The target is ArsR, a DNA-binding transcriptional repressor from Methanomicrobiales. The site combines a helix with a nearby pair of strands, one of which offers an edge for backbone hydrogen bonds.

Target sequence: MTRTTASCCGTPARDGDPVTEIPEPIQRDLDAKGGLSALEKRLPSQKKLEERCRIYHALSDPIRLRILYTIRDQPLCVCVINRFMRLSGSKLSYHLNILNESGLAAREYDGNWVIYSITERGRRLLQCTEQAGK

Starting minibinder, 94 residues: QNEVRFNVDGIRARFRNISPRPSEGAQLRPRLREEGDNLTIRPSVLYPGQPRPAEREFRFRLNGQPRFRIPLEFPIPGEPFRLEVERDRPPFQQ

Predicted complex (target, then binder):
Amino acid sequence: MTRTTASCCGTPARDGDPVTEIPEPIQRDLDAKGGLSALEKRLPSQKKLEERCRIYHALSDPIRLRILYTIRDQPLCVCVINRFMRLSGSKLSYHLNILNESGLAAREYDGNWVIYSITERGRRLLQCTEQAGK
Amino acid sequence: QNEVRFNVDGIRARFRNISPRPSEGAQLRPRLREEGDNLTIRPSVLYPGQPRPAEREFRFRLNGQPRFRIPLEFPIPGEPFRLEVERDRPPFQQ
């Protein structure tokens, strides 16, 4: 098939017909895969998309990436983490909370100690980003 | 020790032996772990002369709520304990 200029549903109708036509190759592929209802069922839920966006937001900051690398190989208390980060206490807590809420880092309270560790999700995502940058 | 408290990062915990005649010399450790929407509370008690602490584990989902109050009562191993864990305000404010 050579290039097909497809008209979408928004294209004005010429003879009063509603603009609902789908290019024939697209319609054939849809029908073979169960139509629009099957496609809709394959889409992630809104809740799932929001969870994924929280993860991407947590990764899209060099401060948070550095924190993840800092705790990758062993759990660390907040004071040791901040030796590398050199942030105010409130700014460090802000970033640590984002990492925890996204599930990239876990935190433990043991007496007055607050200890952060990377999660399996966080480890896998660091591995993925390293592979993507090759 | 019959009671341990901590108050850190907006989390308050109070862990105590509520027996009418509590054993003496036990070491109480109220441990918490947060990972995303999951909260695990893992209290332990180390009795004198025992090589390992006795532990319990409770798991909760926070459902996106920044504030919570969780009262727990449970035996370890035969004494009654109470552990109250709460967060009255968001863990961070900027």
């Amino acid at each position: 098939m050579t290039r097909t200029t497809a008209s979408c549903c928004g294209t004005p109708a010429r003879d009063g017909d509603p603009v609902t036509e789908i290019p024939e190759p697209i319609q054939r592929d849809l029908d073979a895969k169960g139509g629009l209802s099957a496609l809709e069922k394959r889409l992630p839920s809104q809740k799932k998309l929001e969870e994924r966006c929280r993860i991407y937001h947590a990764l899209s900051d060099p401060i948070r990436l550095r924190i993840l690398y800092t705790i990758r190989d062993q759990p660390l208390c907040v004071c040791v983490i901040n030796r590398f980060m050199r942030l105010s206490g409130s700014k460090l807590s802000y970033h640590l909370n984002i990492l925890n809420e996204s599930g990239l880092a876990a935190r433990e309270y043991d007496g007055n100690w607050v200890i952060y560790s990377i999660t399996e999700r966080g480890r896998r995502l660091l591995q993925c980003t390293e592979q993507a940058g090759k | 020790q019959n009671e341990v408290r901590f108050n850190v990062d907006g989390i308050r915990a109070r862990f105590r032996n509520i027996s009418p005649r509590p054993s003496e010399g036990a070491q109480l450790r109220p441990r918490l772990r947060e990972e995303g929407d999951n909260l695990t509370i893992r209290p332990s008690v180390l009795y004198p002369g025992q090589p390992r602490p006795a532990e319990r584990e409770f798991r909760f989902r926070l459902n996106g709520q920044p504030r919570f109050r969780i009262p727990l009562e449970f035996p370890i191993p035969g004494e009654p304990f109470r552990l109250e864990v709460e967060r009255d305000r968001p863990p961070f404010q900027q």

The binder's third strand pairs with the target strand carrying Arg107, Glu108 and Tyr109, while a loop near the binder's C-terminus rests on the helix. Below, edited residues always belong to the binder, and the residues they touch belong to the target. All structures and effects on binding are a model's predictions, not measurements.

## Design 1: positions 35, 87 and 92

This design puts tyrosine in place of Glu35, asparagine in place of Arg87 and methionine in place of Phe92. Glu35 rests on Ala106 and Thr119, Arg87 sits near the like-charged Arg107, and Phe92 lies along the helix.

In silico, these edits should lower affinity sharply. No reliable complex emerges, so any relief of charge repulsion is presumably outweighed by the other changes.

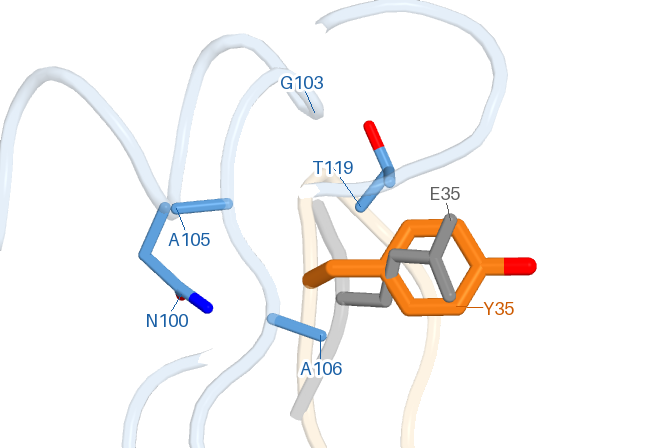
Tyrosine (orange) in place of Glu35 (gray), with target residues including Ala106 and Thr119 in blue. These views use one predicted model apiece and draw its polar contacts as dashes; only those that persist from model to model count as bonds in the text.

## Design 2: positions 9 and 33

Here we have valine in place of Asp9, a loop residue that hydrogen-bonds to Tyr109, and tyrosine in place of Arg33, which forms a salt bridge with Glu108.

Relative to the current lead, still the starting binder, predicted affinity is greatly lowered. The model cannot place the binder convincingly, perhaps because both polar links go at once.

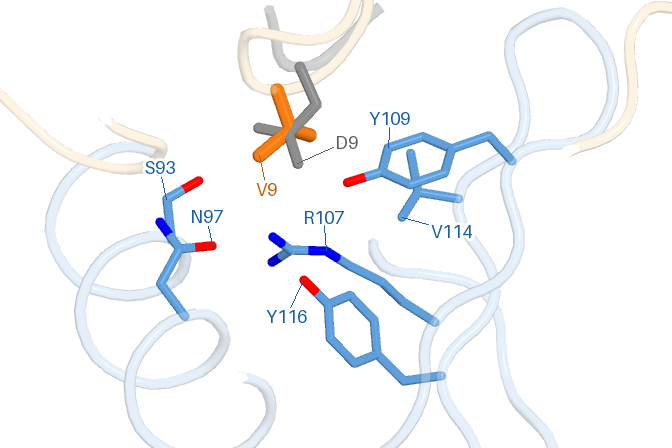
Valine in place of Asp9, with target Arg107, Tyr109 and Val114.

## Design 3: positions 29, 33 and 34

The third strand gets tyrosine in place of Arg29, glutamate in place of Arg33 and methionine in place of Glu34. The originals form salt bridges with Asp110, Glu108 and Arg107, respectively.

The affinity forecast points steeply down, with no dependable pose. All three charge pairs are removed, and the new glutamate may repel target Glu108.

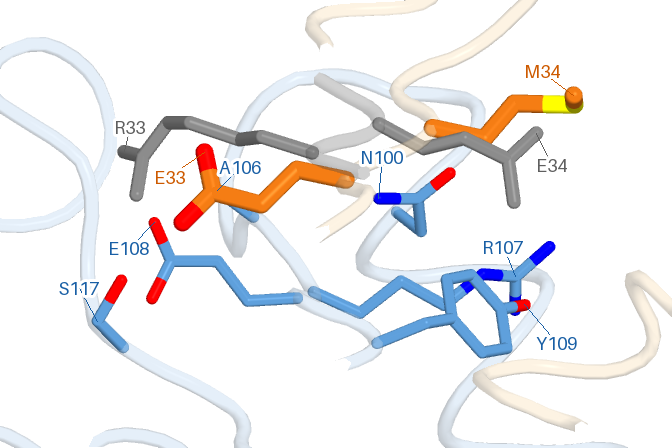
Methionine in place of Glu34 and glutamate in place of Arg33, laid onto the earlier pose beside target Arg107, Glu108 and Tyr109.

## Design 4: positions 8 and 35

Next come glycine in place of Val8, which presses on Tyr109 and Val114, and threonine in place of Glu35, the neighbor of Ala106 and Thr119.

Following these edits, the binder is predicted to bind more weakly. Glycine only grazes valine's partners, threonine trades Thr119 for Gly103, and binder Glu34 stops packing on Tyr109. Thinner cover over that tyrosine is a plausible cause.

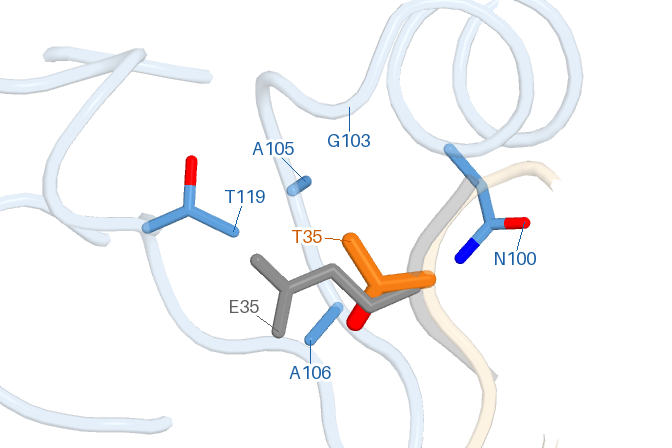
Threonine in place of Glu35, with target Gly103, Ala106 and Thr119.

## Design 5: positions 32 and 92

This design has arginine in place of Leu32 and histidine in place of Phe92. Leu32 meets Tyr109 through both backbone and side chain, while Phe92 touches Ser90, Ser93, Tyr94 and Asn97.

For this binder, the pair is expected to hinder binding severely. The model finds no trustworthy arrangement, possibly because two greasy contacts turn polar.

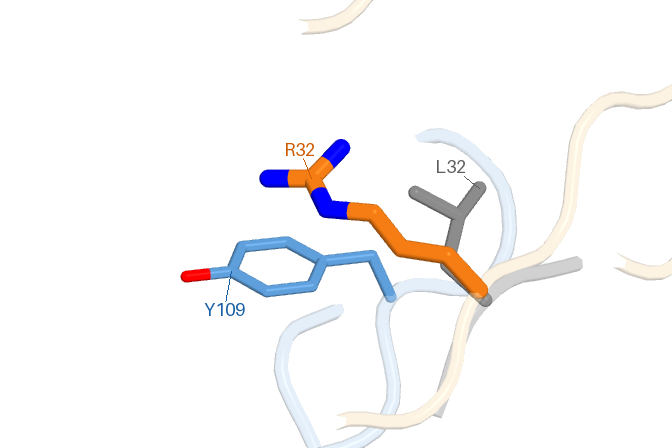
Arginine in place of Leu32, beside target Tyr109.

## Design 6: positions 8 and 32

The edits are leucine in place of Val8 and glutamine in place of Leu32. Both original side chains lean on Tyr109.

In silico, affinity should fall a long way, and the pose is uncertain. Glutamine may be too polar for this cluster, or leucine may crowd it.

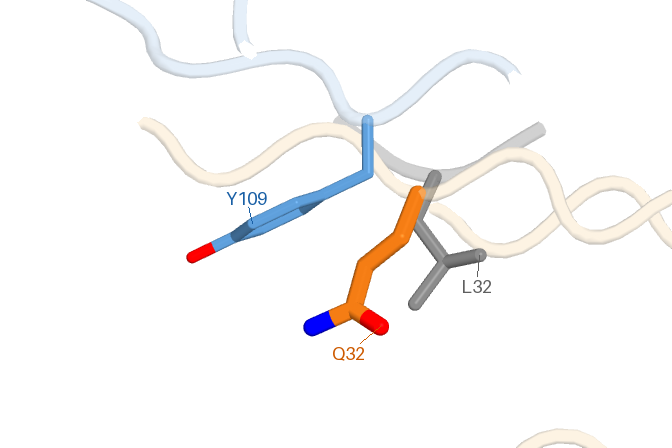
Glutamine in place of Leu32, beside target Tyr109.

## Design 7: positions 15 and 30

Consider leucine in place of Phe15, which has no lasting target contact, and valine in place of Pro30, which just brushes Tyr109.

Predicted affinity is raised, and this becomes the current lead. Leu15 stays clear of the target, and Val30 lightly touches Tyr109, Asp110 and Gly111. Binder Arg33 loses its contacts with Glu108, and binder Glu34 its packing on Tyr109, so contacts do not explain the gain. Valine may simply suit a strand better than proline does.

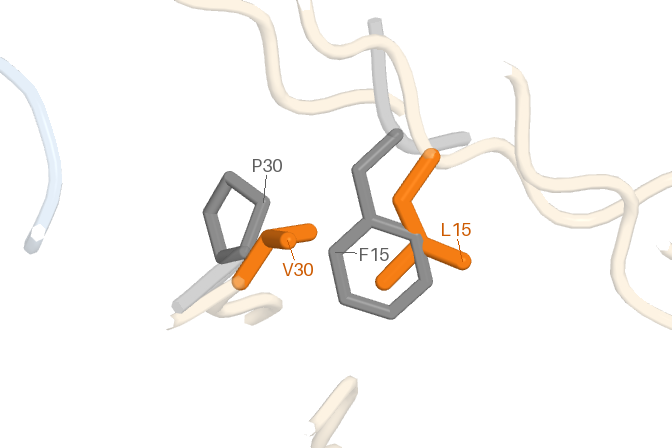
Valine in place of Pro30 and leucine in place of Phe15, with no target residue near enough to draw.

## Design 8: positions 18 and 93

Two loops change, with leucine in place of Ile18 and histidine in place of Gln93. Neither original residue touches the target consistently.

The affinity forecast is essentially flat, and the current lead stays. The replacements make no regular contact either, which probably explains why.

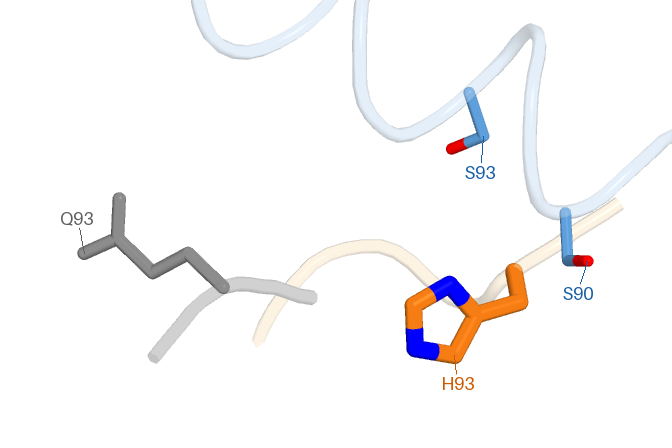
Histidine in place of Gln93, with the old binder laid onto the new pose near target Ser90 and Ser93.

## Design 9: positions 8, 30 and 32

This design combines phenylalanine in place of Val8, alanine in place of Val30 and isoleucine in place of Leu32. Val8 now touches Tyr109, Asn112 and Val114. Leu32 lies against Tyr109, and Val30 skims it.

With these edits, the modelled binder holds the target more weakly. Phe8 and Ile32 keep the old partners, while Ala30 grazes only Tyr109. Binder Phe6 and Asp9 both lose Tyr109, suggesting that the bulky new ring displaces its neighbors.

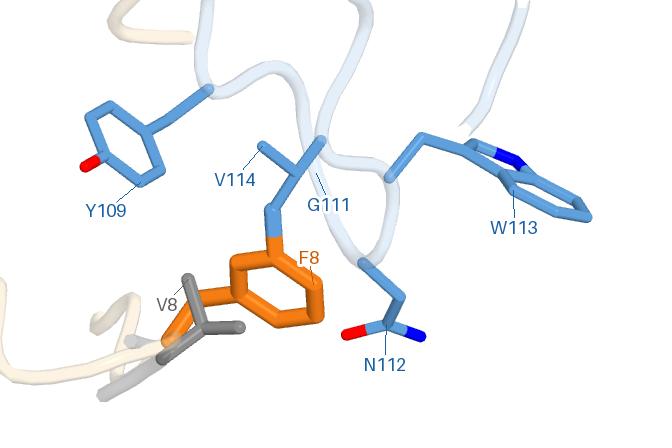
Phenylalanine in place of Val8, with target Tyr109, Asn112 and Val114.

## Design 10: positions 29 and 30

Here the edits are tyrosine in place of Arg29, the salt-bridge partner of Asp110, and histidine in place of Val30, which lightly touches the same stretch.

The pair is predicted to hinder binding badly, leaving no credible pose. Losing the bridge could be responsible, though Arg29 is never changed alone.

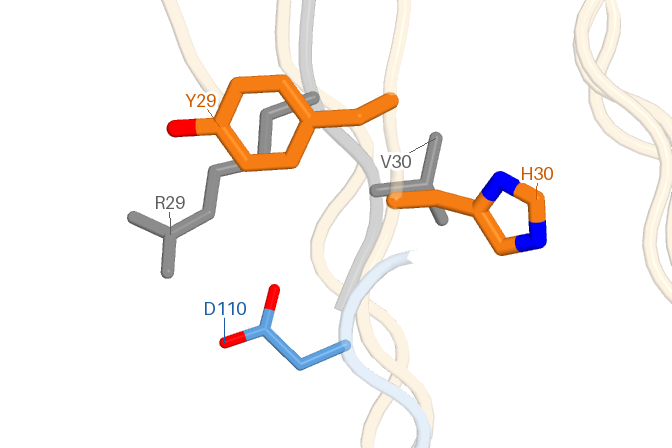
Histidine in place of Val30 and tyrosine in place of Arg29, near target Asp110.

## Design 11: positions 32 and 61

This design has isoleucine in place of Leu32, against Tyr109, and proline in place of Arg61, a strand residue with no persistent target contact.

In silico, these edits should raise affinity, and both enter the current lead. Ile32 keeps the backbone bond and packing with Tyr109, Pro61 adds no contact, and binder Gly36 loses its backbone bond to Asn100. The contacts offer no clear explanation. Isoleucine favors strands, but it also appears in design 9, so it cannot simply take the credit.

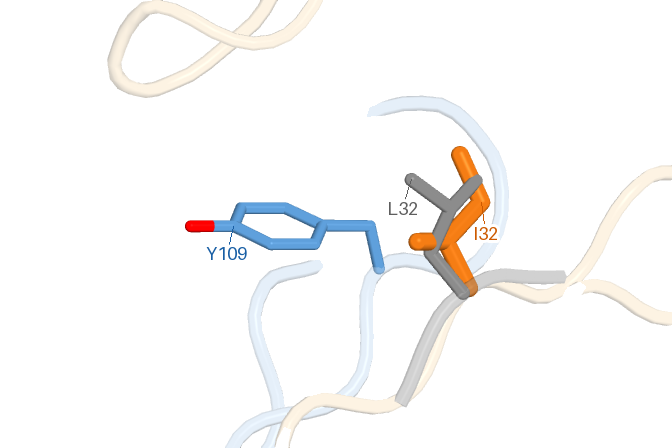
Isoleucine in place of Leu32, beside target Tyr109.

## Design 12: positions 32 and 94

Consider methionine in place of Ile32, on Tyr109, and lysine in place of the terminal Gln94, which grazes target Ser90, Lys91 and Tyr94.

Computed affinity is much lower than the current lead's, and no convincing complex forms. Flexible methionine may support the strand poorly, or the lysine may repel target Lys91.

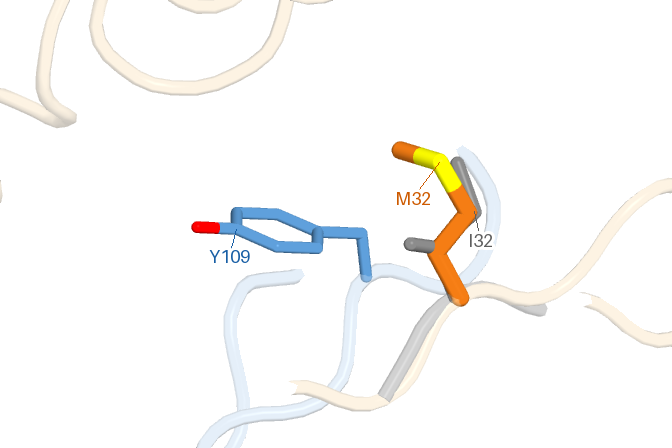
Methionine in place of Ile32, beside target Tyr109.

## Design 13: positions 11 and 91

Next are leucine in place of Ile11, which touches Tyr109, and histidine in place of Pro91, which touches Asn97.

The affinity forecast hardly moves, so neither edit is kept. Leu11 still meets Tyr109, His91 makes no stable contact, and binder Asp9 lets go of Tyr109. The lost contacts seem to matter little here.

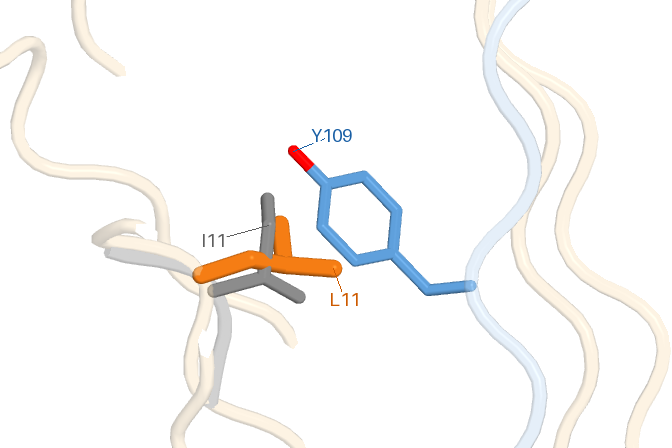
Leucine in place of Ile11, beside target Tyr109.

## Design 14: positions 18, 34 and 77

This design brings threonine in place of Ile18, phenylalanine in place of Glu34 and glutamine in place of Pro77. Only Glu34 is in regular contact, with backbone bonds to Asn100 and Arg107, a salt bridge to Arg107 and a hydrogen bond to Tyr109.

Following these edits, the binder is predicted to bind more strongly, and all three join the current lead. Phe34 keeps the backbone bonds and exchanges the polar side-chain links for packing on Tyr109, while binder Val8 loses Val114. Aromatic packing is a likely contributor, though the two loop edits, still out of contact, could also matter.

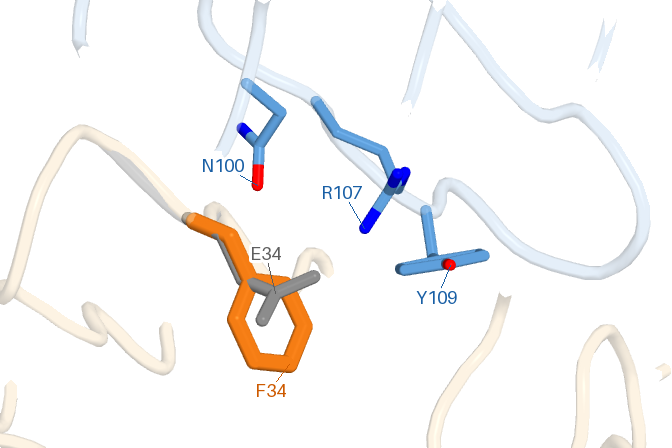
Phenylalanine in place of Glu34, with target Asn100, Arg107 and Tyr109.

## Design 15: positions 34 and 35

The edits are tyrosine in place of Phe34, which rests on Tyr109, and arginine in place of Glu35, which rests on Ala106 and Thr119.

Together they are expected to hinder binding greatly, and the model settles on no clear pose. The added hydroxyl may not fit, or arginine may be too long for its spot.

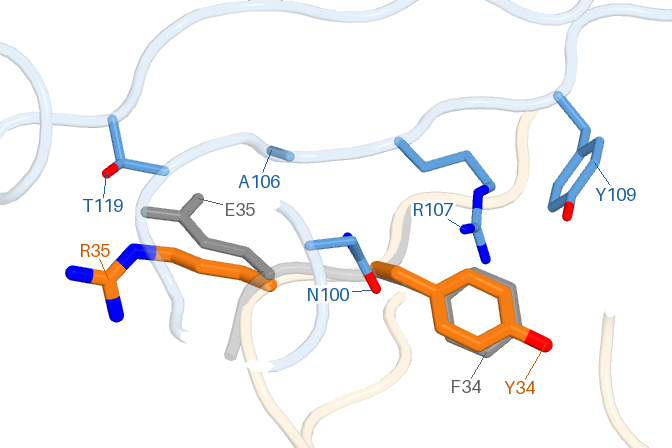
Tyrosine in place of Phe34 and arginine in place of Glu35, with target Ala106, Arg107, Tyr109 and Thr119.

## Design 16: positions 6, 34 and 35

Here we have glutamate in place of Phe6, tryptophan in place of Phe34 and tyrosine in place of Glu35. Both phenylalanines touch Tyr109, Phe6 also meets Gly111, and Glu35 sits against Ala106 and Thr119.

In silico, affinity should drop steeply, with no reliable complex. A charge in the hydrophobic cluster and extra bulk along the paired strand are both plausible causes.

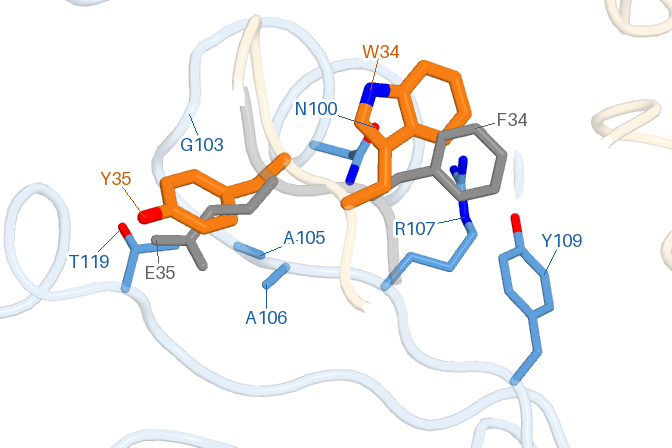
Tryptophan in place of Phe34 and tyrosine in place of Glu35, with target Ala106, Arg107, Tyr109 and Thr119.

## What the predictions favor

Design 14 is the overall best, with a confidently modelled interface and far better predicted binding than the start. It carries Leu15, Thr18, Val30, Ile32, Phe34, Pro61 and Gln77.

Its sequence: QNEVRFNVDGIRARLRNTSPRPSEGAQLRVRIRFEGDNLTIRPSVLYPGQPRPAEREFRFPLNGQPRFRIPLEFPIQGEPFRLEVERDRPPFQQ

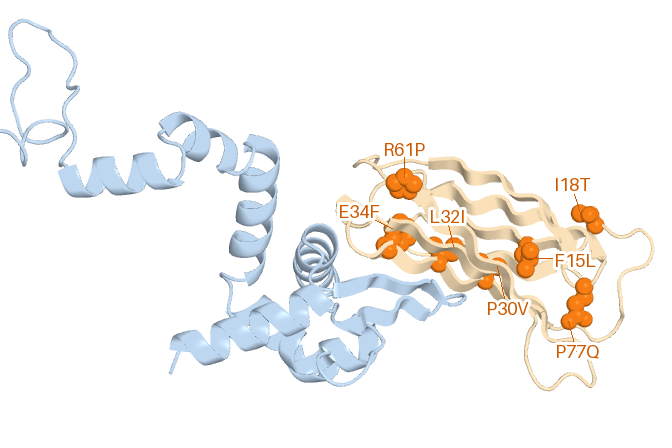
The final complex, with the target pale blue, the binder pale orange and the changed side chains as orange spheres.

The predictions favor a binder strand that pairs with target Arg107 and Tyr109 through the backbone of positions 34 and 32. Target Tyr109 is the hub, surrounded by binder Phe6, Val8, Ile11, Ile32 and Phe34 and hydrogen-bonded to binder Asp9. That suggests valine at 8, a branched hydrophobic residue at 32 and phenylalanine at 34, with strand-friendly valine at 30.

Around this core, the favored designs keep Arg29 paired with target Asp110, Glu35 against target Ala106 and Thr119, and Phe92 on target Tyr94. The salt bridges from binder positions 33 and 34 appear dispensable.

Since edits always come in groups, the cautions are inferences: avoid polar or flexible side chains at 32, shrinking or enlarging Val8, a charge at 6, and bulky replacements for Glu35.